The target was a DUF1330 domain-containing protein from Gordonia sp.

Target sequence: MELCCLIWATQGNAEGATEYEDEVLALLPDYGGEVVARAIGPGLDDMPHETQFLRLPDQQSLDAYLGDPRRLELNDQREELIERTIVYPVRVTGHR

Starting nanobody, numbered sequentially along the chain: EVQLVESGGGLVQAGGSLRLSCVASGIKKNRMDFAWYRQPPGNERDWVATIFGGGTEYADSVKGRFTVSRDNAKNTLYLQMNSLEPEDTATYYCWDHQHFIWGQGTLVTVSS

Nothing was measured at the bench, so all structures and effects on binding described here are computed predictions.

The first mutant was H97T, in CDR3, where the histidine lay against target I86 and V87 and hydrogen-bonded to the V87 backbone. The mutation was predicted to improve binding, and this mutant became the parent for further changes. The threonine bonded to the backbone of target T85 instead, and binder Q98 gained a hydrogen bond to T85, although binder R31 lost its salt bridge to target E83. A short side chain with a hydroxyl probably fitted against this strand more easily than an imidazole did.

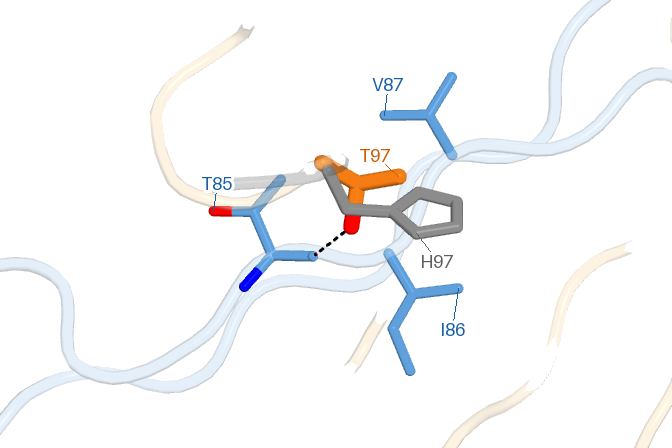
H97T beside target T85, I86 and V87, with the old side chain in gray, the new one in orange and target residues in blue. The close-ups each come from a single predicted structure, whose polar contacts are dashed; the text follows the consensus of the predictions, so the two can differ.

E57L changed a CDR2 glutamate that rested on target Y88. It was computed to be favorable and was carried forward. The leucine lay against the same tyrosine, and the salt bridge from binder R31 to target E83 returned. An aromatic ring is plausibly a better partner for a hydrocarbon side chain than for a carboxylate, which is costly to take out of water.

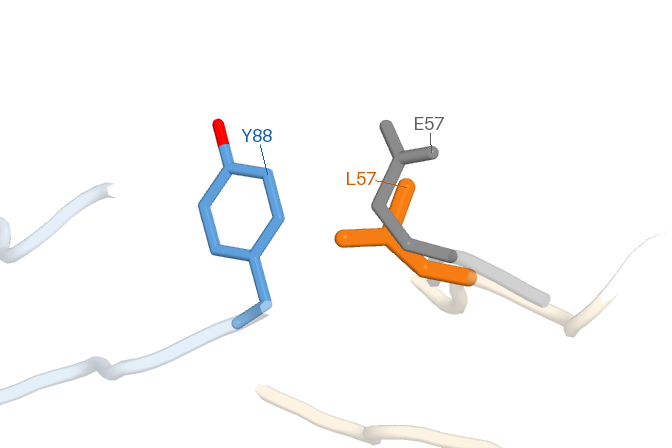
E57L next to target Y88.

G53N added a side chain at a CDR2 position that only grazed target R84. Predicted binding was essentially unchanged, so the parent kept its glycine. The asparagine also just brushed R84, suggesting that there was room here but that a neutral amide found little to do.

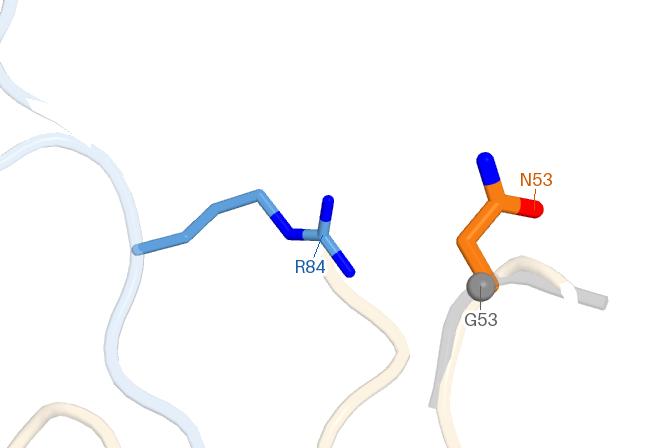
G53N near target R84.

K29Y/T97S/Q98N spanned CDR1 and CDR3. Binder K29 had formed a salt bridge with target E83 and hydrogen bonds to the backbone of E79 and I82. Binder T97 had bonded to the target backbone at T85, while Q98 bonded to target R78, I82 and T85 and leaned on R84. This mutant was expected to be a weaker binder and was dropped. S97 kept its hydrogen bond, but Y29 found no lasting partner, and N98 no longer reached target I82 or R84. Binder W95 and F100 also lost some packing. Removing a positive charge beside acidic target residues was one likely cost, though the mutations were not separated.

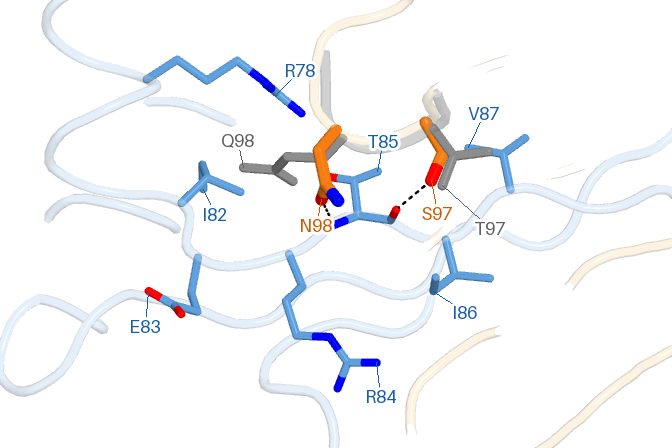
Q98N and T97S with target R78 and the stretch from I82 to V87.

In L57F/W95L/Q98Y, the residues replaced were the leucine on target Y88, the CDR3 tryptophan covering target L66 and V87, and the glutamine bonded to target R78, I82 and T85. The combination was predicted to impair binding severely, and the parent stood. The nanobody could not be placed reliably, so there were no new contacts to interpret. Shrinking the tryptophan may have left a hydrophobic patch poorly covered, but that is an inference from the parent's structure.

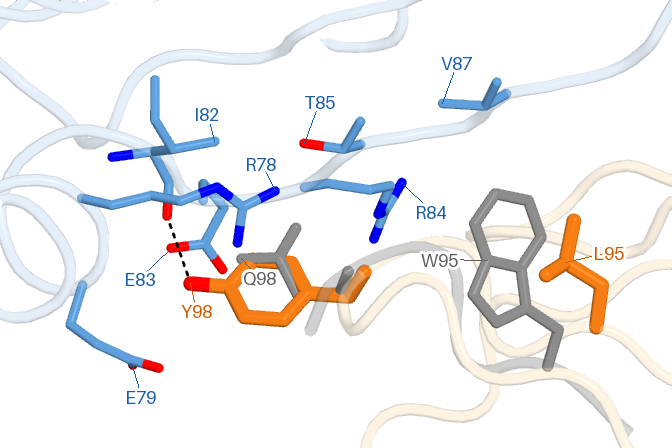
Q98Y and W95L with target R78, E79, I82 to T85, and V87.

F52W/G55H/Q98N altered a CDR2 phenylalanine lying on target I86, a nearby glycine with no regular partner, and again the glutamine that reached from target R78 to T85. The result was expected to be a stronger binder and became the parent. W52 spread across target W8, R84 and I86, while H55 made no lasting contact. N98 kept backbone-mediated bonds to target R78 and T85, and binder T97 gained packing on I86 and a bond to the V87 backbone. A salt bridge between framework R45 and target D63 was lost. The broader indole was a plausible source of the gain, but an adjustment of CDR3 around the shorter amide could also have contributed.

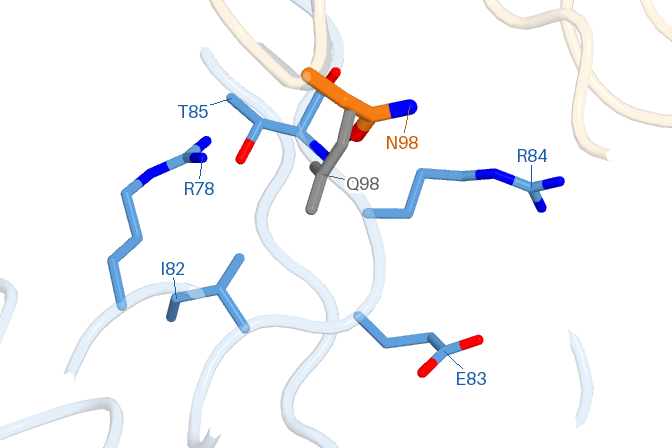
Q98N with target R78 and I82 to T85.

Next came D33T/T97Y/N98K. In CDR1, D33 had paired with target R84 and touched I86, while T97 and N98 in CDR3 together held the target backbone at T85 and V87. This set was computed to be strongly unfavorable and was discarded. No dependable binding geometry emerged. Removing an acid and adding a lysine near target R78 and R84 would be expected to worsen the electrostatics, and a tyrosine may have been too large for position 97.

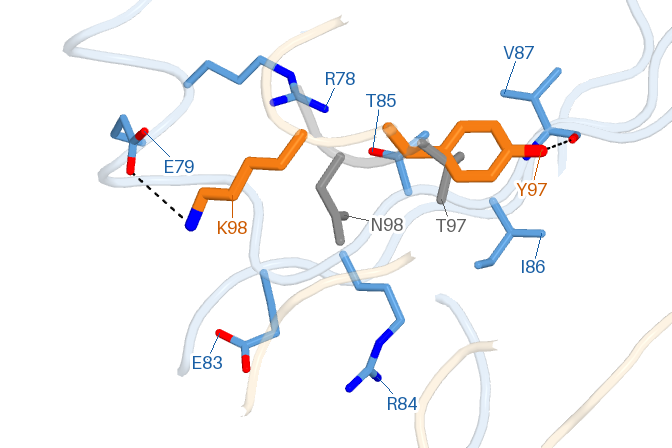
T97Y and N98K with target R78, E79 and E83 to V87.

D33M/T50L/H99Y replaced the same aspartate, along with T50 in CDR2, which skimmed target I86 to Y88, and H99 in CDR3, which had no stable contact. A much weaker binder was predicted, and the parent was retained. M33 still lay against target R84 and I86, L50 met I86 and Y88, and Y99 hydrogen-bonded to E79. However, the salt bridge to target R84 was gone, as were binder R31's bridge to E83 and binder T97's bond to V87. The added contacts apparently could not make up for these polar interactions.

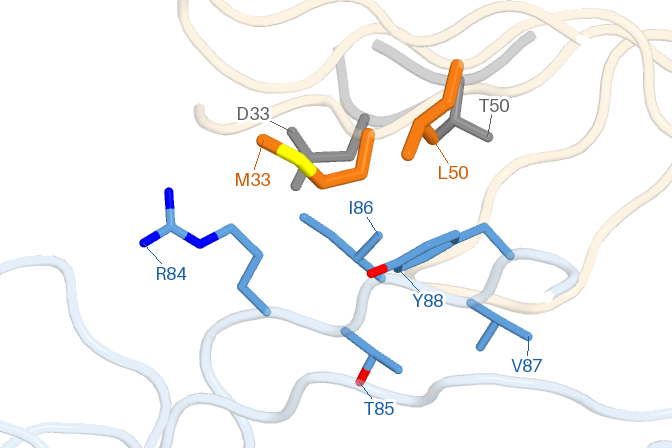
D33M and T50L along the target strand from R84 to Y88.

F34M/T56R/H99S changed one residue in each CDR, none of them in steady contact with the target. Together they were predicted to improve binding, and all were kept. The new side chains made no steady contacts either. Binder K29 gained packing on target E83, while binder W47, W52 and T97 lost theirs on Y88, R84 and I86, respectively. The contacts did not explain the improvement.

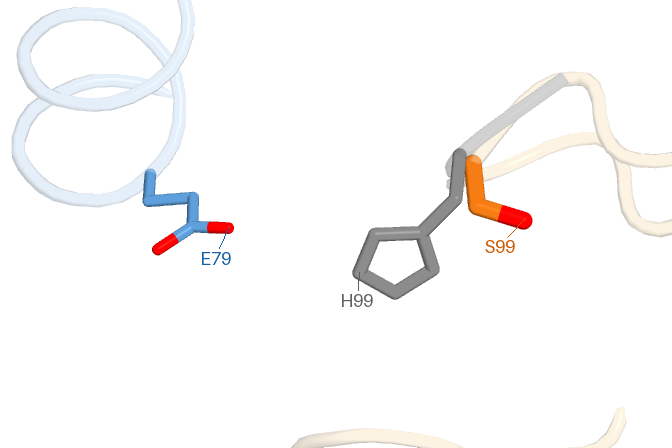
H99S with target E79.

R31S/T50I/T97K removed the CDR1 arginine that paired with target E83 while sitting close to the like-charged R84. It also replaced the threonine skimming target V87 and Y88 and the one bonded to the T85 backbone. The computed effect was heavily unfavorable, so the parent was unchanged. No reliable complex was obtained. Any relief of repulsion between the arginines may have been outweighed by the lost salt bridge, or by crowding from the larger side chains along the strand.

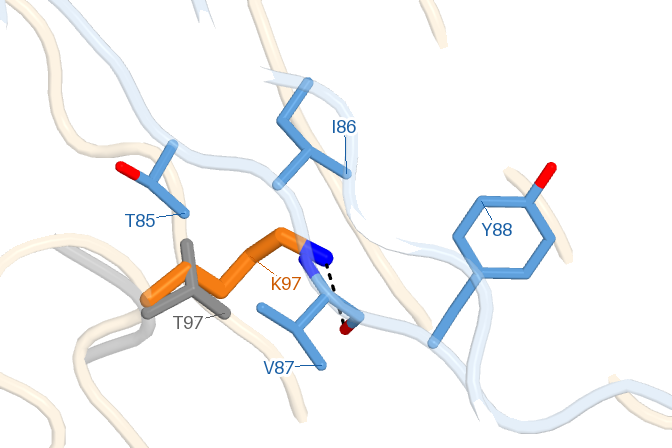
T97K against target T85 to Y88.

G53D/N98Y/S99A revisited the glycine at the edge of target R84, the asparagine bonded to target R78 and T85, and a serine without a regular partner. This mutant was expected to be a stronger binder and took over as parent. D53 formed a salt bridge with target R84, which the neutral asparagine tried earlier could not do. Y98 lay across target R78, I82, E83 and R84, kept its main-chain bond to R78 and bonded to the I82 backbone. A99 remained unengaged. Binder K29 picked up target E79 and binder W47 regained Y88, while binder D33 lost packing on R84 but kept its salt bridge. Both the new charge pair and the aromatic packing were credible contributors.

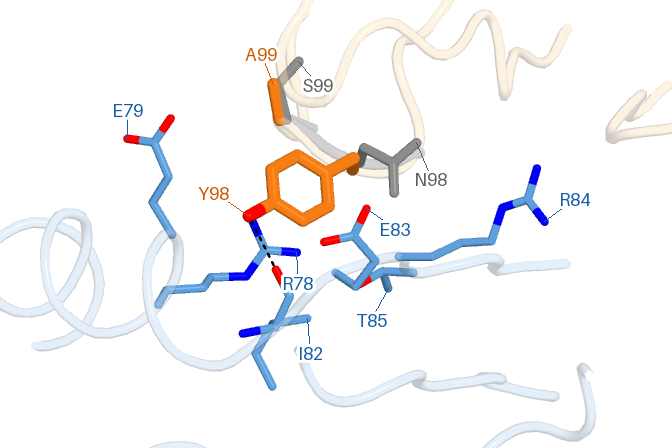
N98Y and S99A with target R78, E79 and I82 to T85.

Y98F took only the hydroxyl from that tyrosine, which lay between target R78 and R84 and bonded to I82. The change was computed to be about neutral, and the tyrosine stayed. The phenylalanine lost the hydrogen bond but covered the same target residues and also touched E79, while binder K29 gained a bond to the I82 backbone. The ring therefore seemed to matter more than its hydroxyl.

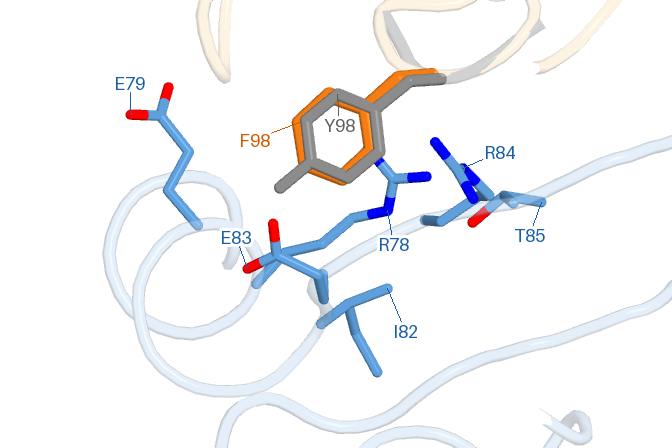
Y98F among target R78, E79 and I82 to T85.

K28L/R31P/T97V replaced the CDR1 residues that formed salt bridges with target E79 and E83, respectively, and the threonine that bonded to the backbone of target T85 and V87. It was predicted to impair binding greatly and was not pursued. The nanobody's position on the target was uncertain. Valine has the shape of threonine but cannot make its side-chain hydrogen bonds, proline could distort CDR1, and positive charge was lost opposite the glutamates. Any of these might have been responsible.

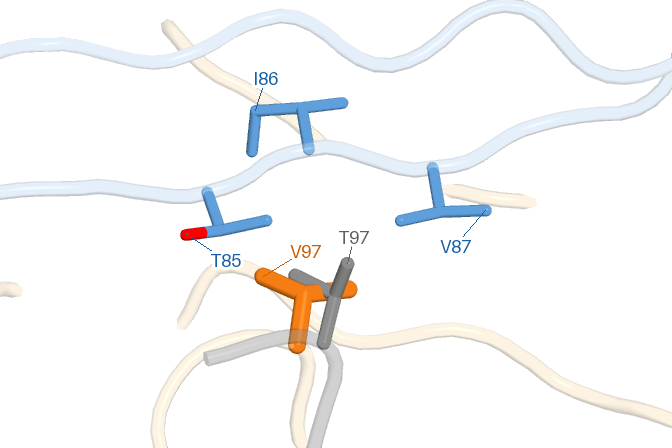
T97V laid onto the parent's pose, with target T85, I86 and V87.

K28H/T50V/F100M involved the lysine paired with target E79, the threonine lightly touching target I86 to Y88, and the CDR3 phenylalanine nestled against target L66, R78 and T85. The mutant was expected to be a far weaker binder, leaving the parent in place. It gave no trustworthy arrangement of the two proteins. A mostly uncharged histidine would be a poor substitute in a salt bridge, and methionine lacks a flat ring, but the blame could not be divided from this mutant alone.

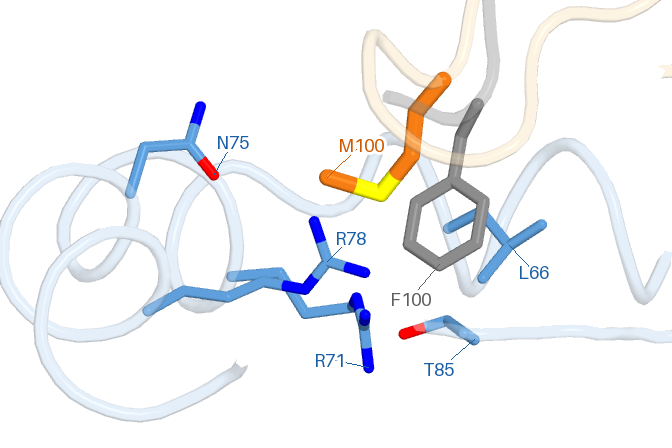
F100M overlaid on the parent's pose, with target L66, R71, N75, R78 and T85.

D33E/L57S/Y98L lengthened the acid paired with target R84, shortened the residue on target Y88, and exchanged the ring lying over target R78 and I82 to R84 for a branched chain. These mutations were computed to be very unfavorable and were set aside. The modelled complex was too uncertain to read. Reduced packing at positions 57 and 98 was a reasonable suspect, and the extra methylene at 33 may have misplaced the carboxylate even though the charge was conserved.

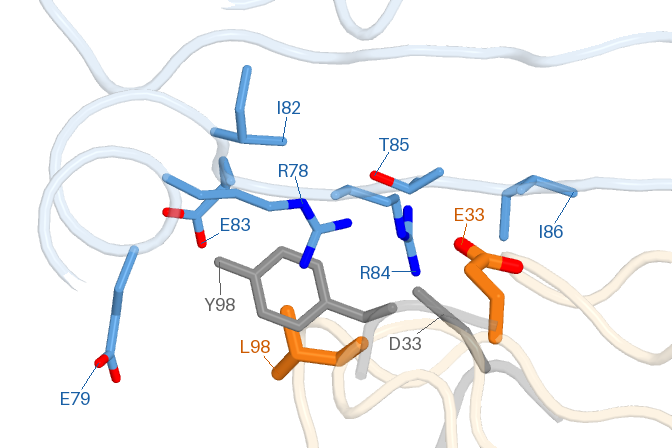
Y98L and D33E placed on the parent's pose, with target R78, E79 and I82 to I86.

N30G/Y98N/F100Y changed a CDR1 asparagine with no stable partner and both CDR3 rings that flanked target R78, of which F100 also met L66 and T85. The combination was predicted to impair binding and was not kept. G30 made no lasting contact, and N98 returned to bonding with target R78 and T85 without the tyrosine's broad packing. Y100 preserved the phenylalanine's contacts and added a hydrogen bond to R78. Losing the ring at 98 was the most visible cost, although a more flexible CDR1 or the added hydroxyl could have contributed.

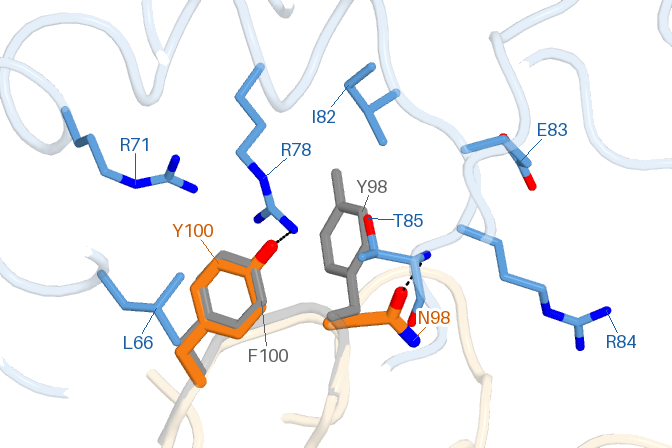
Y98N and F100Y with target L66, R71, R78 and I82 to T85.

F100M, now on its own, replaced the ring that sat against target L66, R78 and T85. This mutant was expected to be a weaker binder, so the phenylalanine remained. The methionine reached only L66, and binder T97 lost its packing on target I86. The site appeared to need the breadth of an aromatic ring as well as its hydrophobicity. The predicted loss was smaller than for K28H/T50V/F100M, implying that one or both of the other mutations had added to the damage there.

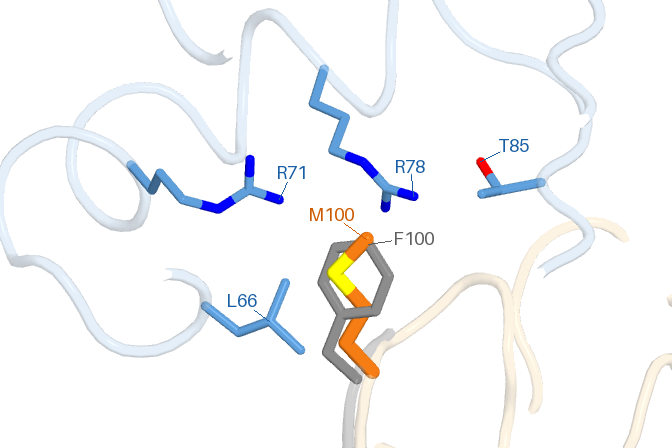
F100M with target L66, R71, R78 and T85.

The best design overall was the parent established by G53D/N98Y/S99A, which differed from the start by F34M/F52W/G53D/G55H/T56R/E57L/H97T/Q98Y/H99A. It was expected to be a far stronger binder than the starting nanobody, and its interface was modelled with confidence.

Final sequence: EVQLVESGGGLVQAGGSLRLSCVASGIKKNRMDMAWYRQPPGNERDWVATIWDGHRLYADSVKGRFTVSRDNAKNTLYLQMNSLEPEDTATYYCWDTYAFIWGQGTLVTVSS

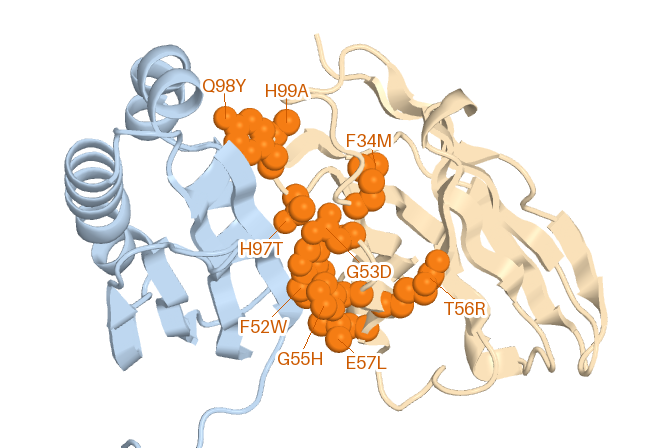
The whole final complex, with the target in pale blue, the binder in pale orange and side chains that differ from the start as orange spheres.

Taken together, the predictions favored a binder that followed the target strand from E83 to P89, hydrogen-bonding to its backbone and covering its hydrophobic side chains. In CDR3 that meant a small hydroxyl-bearing threonine at 97, a tyrosine or phenylalanine at 98 over target R78 and I82 to R84, and the rings of W95 and F100 against target L66. Further hydrophobic cover came from binder W52 on target I86, from leucine in place of glutamate at 57 on target Y88, and from framework W47 on Y88 and P89. The favored charges were complementary, with binder K28, K29 and R31 facing target E79 and E83, and binder aspartates at 33 and 53 facing target R84.

The most direct warning was against exchanging the ring at binder position 100 for methionine. The predictions also disfavored every mutant that removed those CDR1 charges, replaced D33 or W95, made position 50 more hydrophobic, or put a bulky or nonpolar side chain at 97, although those mutations always came with others and their individual costs remained uncertain.